A helical surface that mixes oily side chains with charged ones poses a chemical problem: a binder must cover the oily parts without stranding the charges away from water. The site considered here is such a surface, on an iron chaperone from Lactococcus (possibly one domain of it), and the binder is a nanobody. Every structure and binding effect described is computed, not measured.

Target sequence: MTAEDYYATLDSSQDPHVLALRKLIMENAQVEELIAWSMPTFKLKATGKNFLSIKATKKFVSLYIFQDKGGDSVQQEIIFDTFKDYAPSTGGGGQMITVRFDYKKNLPEQLLKDFIQFQVKAVTEK

Starting nanobody: QVQLQESGGGLVQPGGSLRLSCAASGTNSIIYLMGWYRQAPGKERELVASIWLSGYANYAESVEGRFTISRDNVKNTLYLQMNSLKPEDTAMYYCRDFSGDSWGQGTQVTVSS

This is the structural model for those sequences.
């Protein structure tokens, strides 16, 4: 399955948010897009590591934000504060933070642009 | 490396107002996220407010509705407008650049009871 095959499965309720989120990621980070865990996964070209993934559900699109193991980072605090209205949660033993964008609400595009650029800098300038 | 300089602290009566400033210098890099922390005697340092480059802001519940964070991206200056001040707002206030792990020296705010 290619990433394009994944996006071809979306219905009209999902398309606007999922494709907008994909576009925001591709436009604001130098990434390679592939399928991992049956969903679009974006690896940073500079590090070769997983950076973000997205998953379309029936009611919302999830953004998965990869982080180093440790769970209690300054990054986790920033993400939870920033996306407090977007149902943030931890998963994968603290290696991943999930935020969720309901299809019935506007996608916070400018905030996402700022966050993606911040996150690229935070990961690549360490 | 960014350098941060706070100003505007002082002594004020309950119900009064103060405006804190934080000038950022020493970098040409974009500062995406800045914020204000405070630390009262005997307490942990806590995030008061933060603001993204785009102007998107977040506030601690204890200050929401009373404090307003803003930034001037041309001058690289962060502000905190503090209205309806209470004795529990007494603390050292610190400016932070989240990208570079940089802190200012702090400015004291004292609200007399």
């Amino acid at each position: 399955m290619t990433a394009e095959d994944y996006y071809a499965t979306l219905d009209s309720s999902q398309d606007p948010h999922v494709l907008a989120l994909r576009k925001l990621i591709m436009e604001n980070a130098q990434v390679e897009e592939l399928i991992a865990w049956s969903m679009p996964t974006f690896k940073l070209k500079a590090t070769g590591k997983n950076f973000l993934s997205i998953k379309a559900t029936k009611k919302f699109v999830s953004l998965y934000i990869f982080q180093d193991k440790g769970g209690d980072s300054v990054q986790q605090e920033i993400i939870f504060d920033t996306f407090k209205d977007y149902a943030p949660s931890t998963g994968g033993g603290g290696q991943m933070i999930t935020v969720r964008f309901d299809y019935k609400k506007n996608l916070p595009e400018q905030l996402l642009k700022d966050f993606i650029q911040f996150q690229v800098k935070a990961v690549t300038e360490k | 490396q960014v350098q941060l300089q706070e100003s505007g602290g002082g002594l004020v009566q309950p119900g009064g107002s103060l405006r804190l400033s934080c000038a950022a210098s020493g970098t040409n890099s974009i500062i995406y996220l800045m914020g204000w922390y405070r630390q009262a005697p005997g307490k942990e340092r806590e995030l008061v407010a933060s603001i993204w480059l785009s102007g998107y802001a977040n506030y601690a519940e204890s200050v929401e509705g009373r404090f307003t964070i803003s930034r001037d991206n041309v001058k690289n200056t962060l502000y905190l407008q503090m209205n309806s001040l209470k004795p529990e707002d007494t603390a050292m206030y610190y400016c932070r650049d989240f990208s570079g792990d940089s802190w200012g020296q702090g400015t004291q705010v004292t609200v007399s009871s």

Numbering is sequential along each chain rather than by an antibody scheme. The binder's Y32 and L33 (CDR1), W52 (CDR2) and F98 (CDR3) gather around target F118, while CDR2 also reaches the target's acidic D81 and D114. Each variant is built on and compared with the reference, the best design so far. Swaps are always in the binder.

Q: How does N58->M look for predicted binding?

A: Promising: binding improves. In CDR2, N58 lies against target D81, whereas methionine reaches T82 as well. The added nonpolar contact seems to outweigh the loss of binder S50's hydrogen bond to D81. This variant becomes the reference.

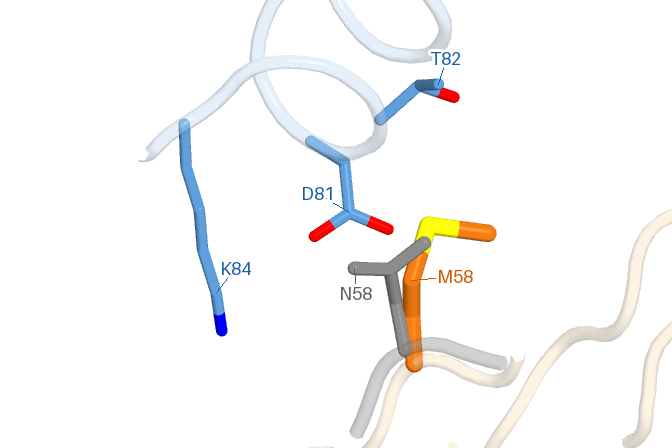
N58->M beside target D81, T82 and K84, with the old side chain gray, the new one orange and the target's residues blue. In every panel, a dashed line is a polar contact in that particular model; only those that persist from model to model count as bonds in the text.

Q: Does the variant with Y32->F, W52->F and A57->T retain less predicted affinity than the reference?

A: Yes, far less. The binder shifts: F32 takes over much of W52's target patch, including T82, D114 and F115, while F52 moves to E77, I78 and D81. Binder S54 and Y56 lose contacts, and position 57 has no lasting partner before or after. No single swap can be blamed.

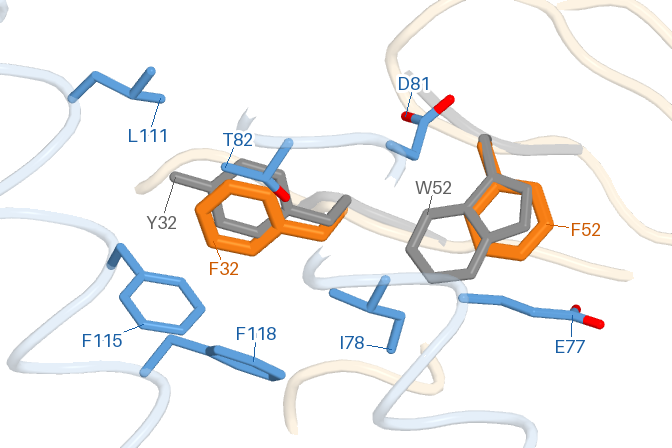
W52->F and Y32->F near target I78, T82 and F118, with the old binder overlaid on the new pose.

Q: Is the S54->K variant expected to bind more tightly?

A: No, binding is much weaker, and no reliable bound arrangement emerges. S54 in CDR2 touches target Q110 and hydrogen-bonds to D114 through both side chain and backbone. Lysine could pair with that acid in principle, but is probably too long for this close fit.

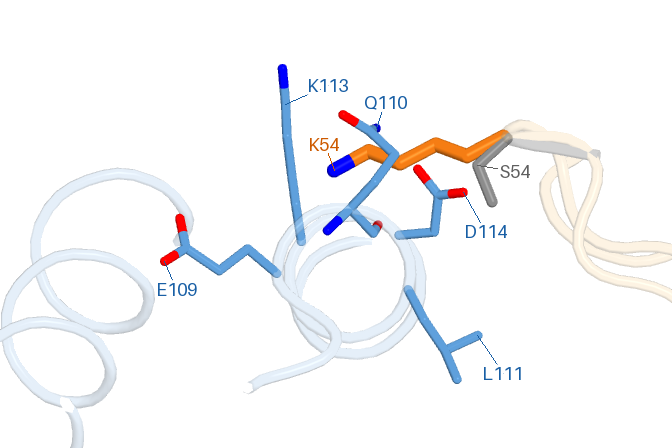
S54->K overlaid on the earlier pose, near target Q110, K113 and D114.

Q: What's the computed verdict on W52->H, M58->R and S99->Q?

A: Very unfavorable: binding is far weaker, with the binder's placement uncertain. The swaps alter a tryptophan spread across the target's oily patch, the methionine over D81 and T82, and a CDR3 serine against K121. Lost nonpolar surface is a plausible cause, though the effects cannot be separated.

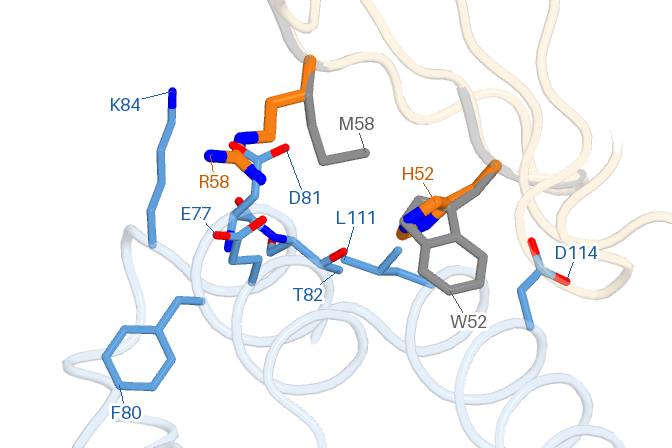
W52->H and M58->R overlaid on the earlier pose, near target D81, T82 and L111.

Q: How does Y56->K look in the prediction?

A: Poor; binding deteriorates. Both side chains meet target L111 from CDR2, but a flat ring probably covers leucine better than a flexible, charged chain does.

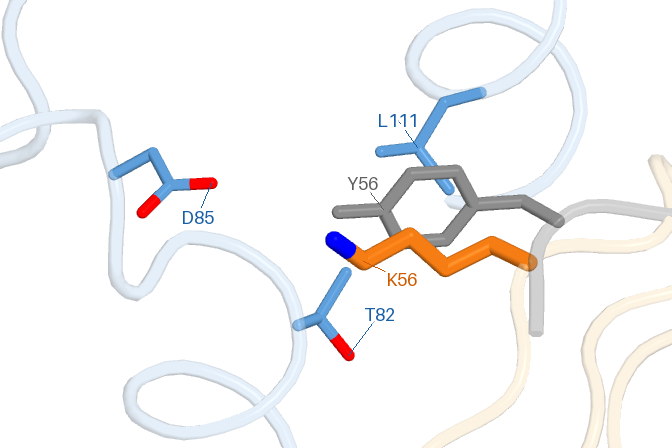
Y56->K beside target T82, D85 and L111.

Q: Does M58->K leave the binder with less computed affinity?

A: Yes, much less. Methionine rests on target D81 and T82, while lysine only grazes them and K84, forming no salt bridge. Its charge may favor water over this surface. A new contact between binder Y32 and target K121 does not compensate.

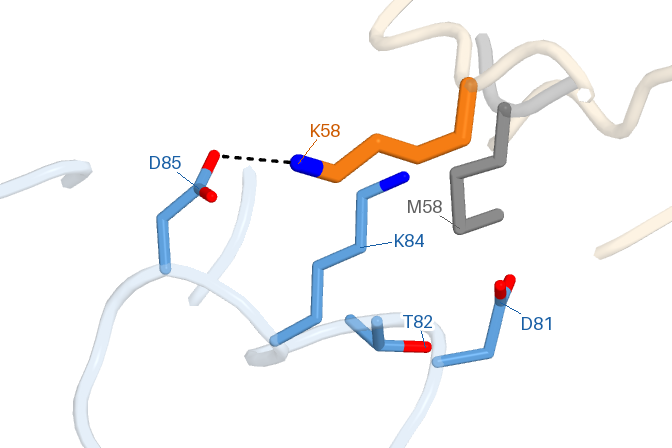
M58->K beside target D81, T82, K84 and D85.

Q: Do S29->R, I30->V and M58->F tighten predicted binding?

A: No, binding is weaker. In CDR1, S29 and I30 only brush target K121. R29 gains a salt bridge to target E125 but brings its positive charge near K121, and V30 makes no steady contact. F58 keeps target D81 but loses T82, and binder S99 leaves K121. Any of these costs may contribute.

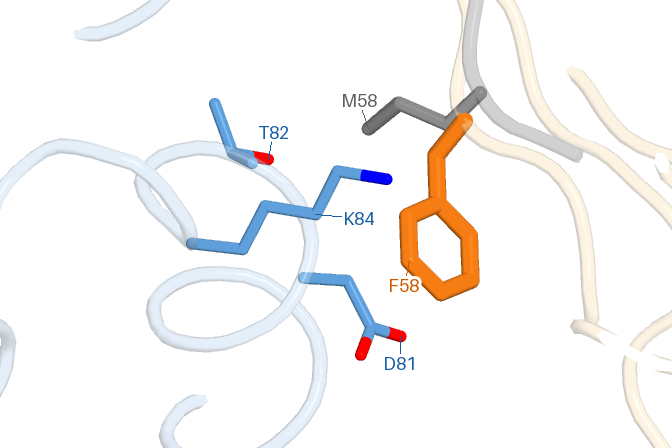
M58->F beside target D81, T82 and K84.

Q: What's the modelled verdict on I30->T?

A: Indifferent: no real change. A glancing contact with target K121 becomes a backbone hydrogen bond, which apparently adds little alone. The reference still carries only N58->M.

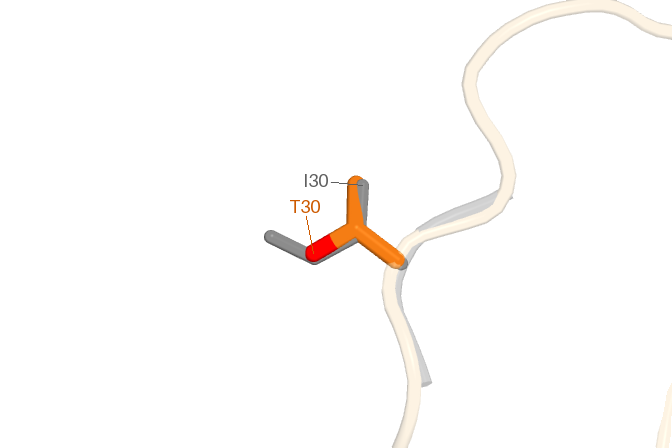
I30->T, with no target residue close enough to be drawn.

Q: How do I30->T, M58->N and S99->D look for predicted binding?

A: Promising: binding improves. T30 again bonds to target K121 through the backbone, and N58 gives up target T82. Where S99 simply touched K121, D99 forms a salt bridge with it and also meets target F118. Pairing opposite charges is a plausible benefit, but this comparison tests the swaps only together. All three enter the reference.

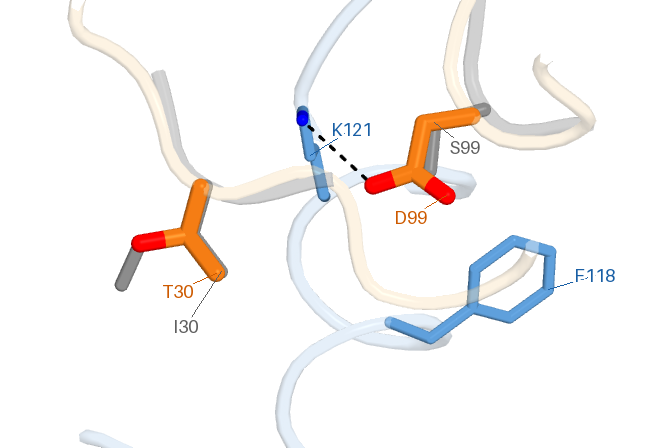
S99->D and I30->T with target F118 and K121.

Q: Does N58->M, on this background, leave less predicted affinity?

A: No, the variant holds more and becomes the reference. Methionine again adds target T82 to the D81 contact. This design differs from the earlier, neutral I30->T variant only by S99->D, so the aspartate appears to help in its own right.

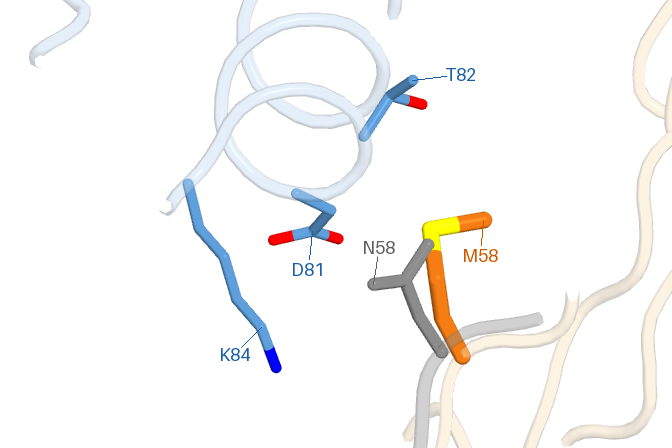
N58->M beside target D81, T82 and K84.

Q: Is the L33->I variant expected to bind more tightly?

A: No, binding is weaker. Leucine sits against target I78 and F118, whereas isoleucine, branching nearer the backbone, only skims them and T82. The poorer fit seems to outweigh a new hydrogen bond from binder Y37 and a salt bridge from binder R96, both to target E77.

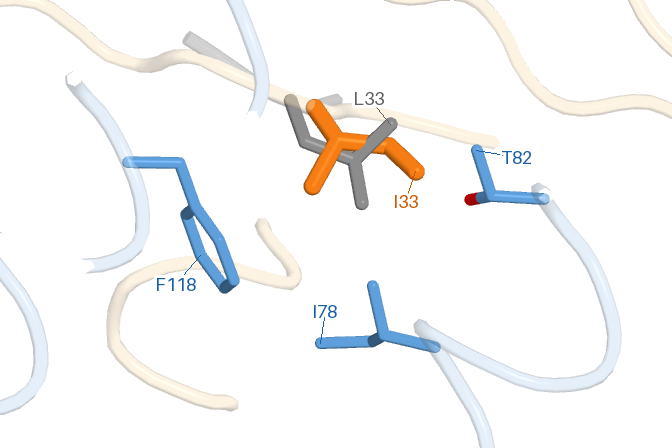
L33->I beside target I78, T82 and F118.

Q: What's the computed verdict on L53->T?

A: Unfavorable: weaker binding. L53 in CDR2 hardly meets target D114, and threonine gains a hydrogen bond to it. The contacts do not explain the decline.

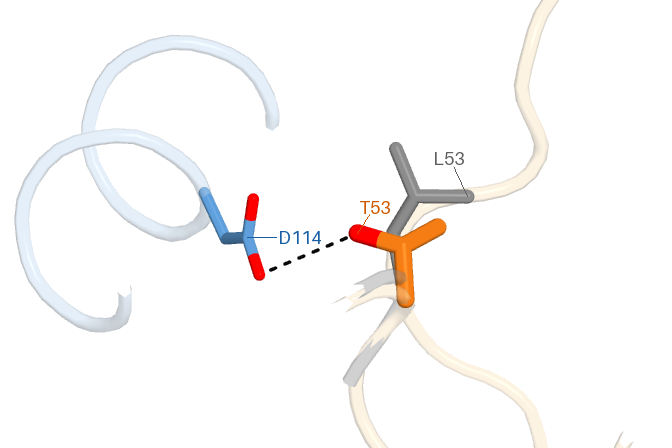
L53->T beside target D114.

Q: How does W52->V look in the prediction?

A: Very poor; binding deteriorates sharply, and no dependable pose is found. Tryptophan spans target I78, T82, L111, D114, F115 and F118, and hydrogen-bonds to T82. Valine is presumably too small to fill that space, and its side chain cannot make the bond.

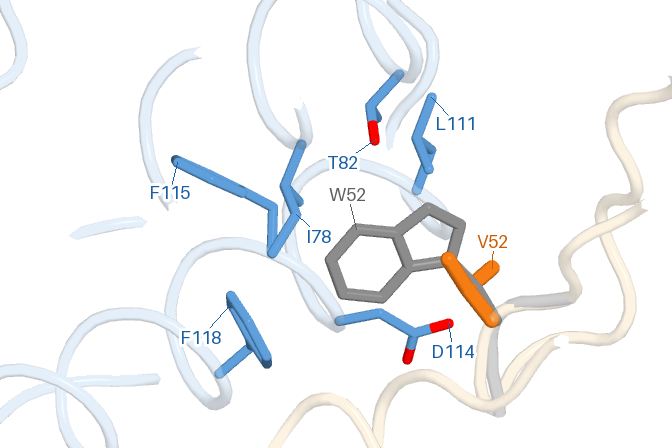
W52->V overlaid on the earlier pose, among target I78, T82, L111, F115 and F118.

Q: Does the variant with T30->Q, Y32->D and S54->T retain less modelled affinity?

A: Yes, far less, and its pose is uncertain. In the reference, T30 bonds to target K121, Y32 covers Q117, F118 and K121, and S54 bonds to D114. An acid beside F118 or crowding near D114 could each hurt, but neither is isolated.

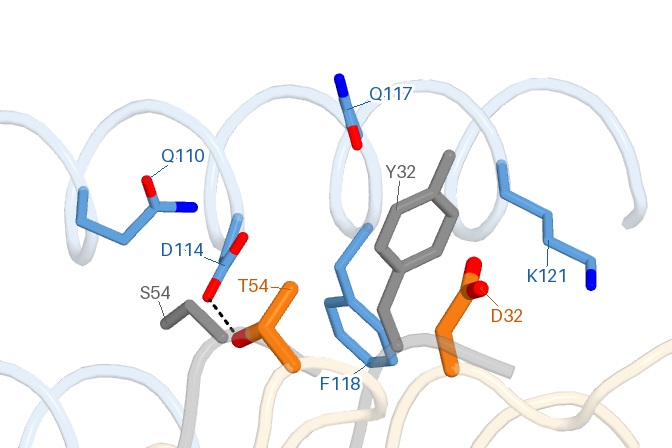
Y32->D and S54->T near target D114, Q117, F118 and K121.

Q: Do L33->I, W52->V and D99->E tighten predicted binding?

A: No, binding is much weaker, with no trustworthy placement. The first two swaps disturb the cover over target I78 and F118, and each hurts alone. Whether glutamate could keep D99's salt bridge to target K121 remains open.

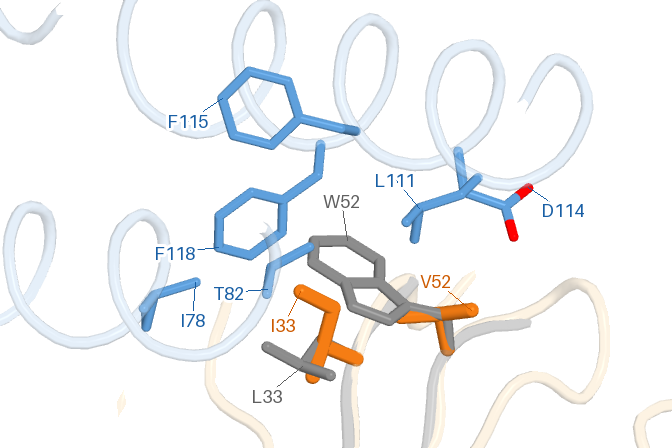
W52->V and L33->I overlaid on the earlier pose, near target I78, T82 and F118.

Q: What's the computed verdict on W52->F?

A: Unfavorable: weaker binding. Phenylalanine keeps most of tryptophan's target partners but loses I78 and the hydrogen bond to T82. Binder L33 also loses I78, and S54 its backbone bond to target D114. New contacts from binder L47 and Y59, to target D81 and K84 respectively, do not make up for this. The smaller ring seems only a partial substitute.

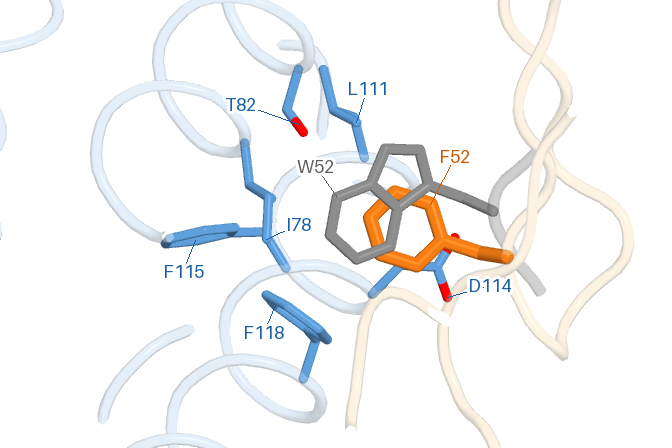
W52->F among target I78, T82, L111, F115 and F118.

Q: How do I31->V, L53->S and D99->K look for predicted binding?

A: Very poor; binding falls steeply, and the binder cannot be placed reliably. I31 and L53 only graze target K121 and D114, respectively, while D99 pairs with K121. Lysine there would face a like charge, a plausible cost, though the other swaps may share responsibility.

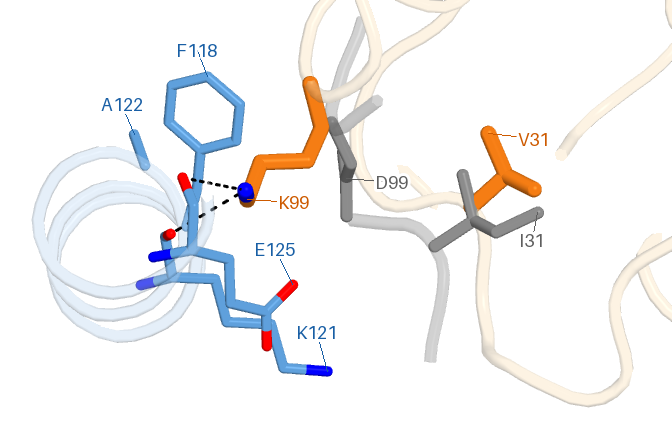
D99->K and I31->V overlaid on the earlier pose, near target F118, K121 and E125.

Q: Does Y56->R leave less predicted affinity?

A: Yes, far less. Arginine still meets target L111 and adds a hydrogen bond to the T82 backbone, but binder W52 loses target I78. As with lysine, a charged chain seems a poor replacement for the ring.

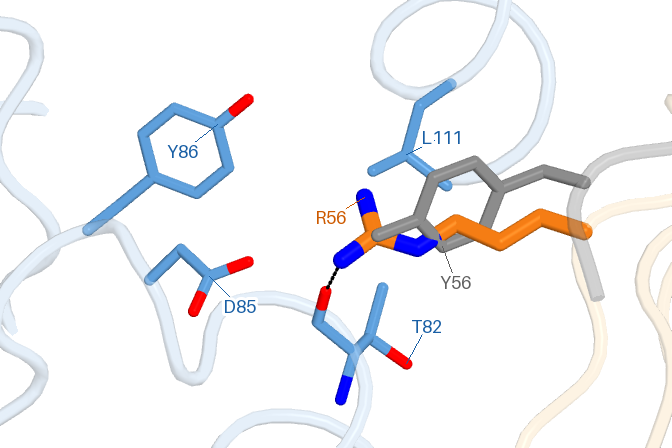
Y56->R beside target T82, D85, Y86 and L111.

The best design carries I30->T, N58->M and S99->D. It is predicted to bind far better than the start, with a confidently modelled interface.

Final nanobody: QVQLQESGGGLVQPGGSLRLSCAASGTNSTIYLMGWYRQAPGKERELVASIWLSGYAMYAESVEGRFTISRDNVKNTLYLQMNSLKPEDTAMYYCRDFDGDSWGQGTQVTVSS

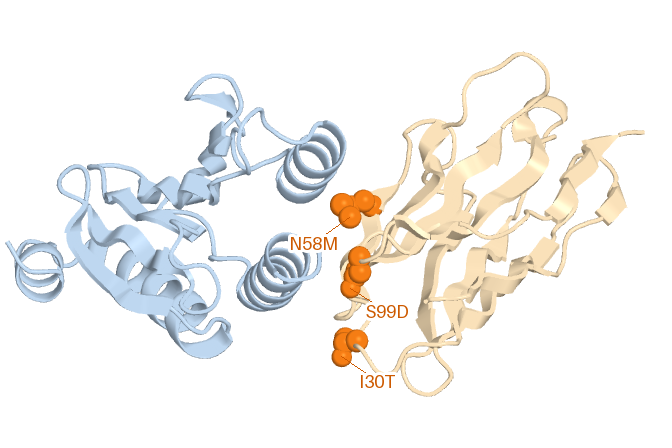
The final complex, with the target pale blue, the binder pale orange and the side chains that differ from the start as orange spheres.

For this target, the predictions favor a well-fitted hydrophobic center. Binder position 52 wants tryptophan, covering the patch around target I78, L111, F115 and F118 while bonding to T82. Leucine at 33 and tyrosine at 56 flank it, and methionine suits 58, over target D81 and T82. Y32 and F98 complete the cover, though neither is tested alone. At the edges, the predictions favor a small serine at 54 for target D114, aspartate at 99 for target K121, and leucine over threonine at 53; position 30 accepts isoleucine or threonine.

They disfavor shrinking 52, isoleucine at 33, and positive side chains at 54, 56 or 58, despite the target's nearby acids. A new hydrogen bond or salt bridge does not ensure better predicted binding, especially when the hydrophobic fit loosens.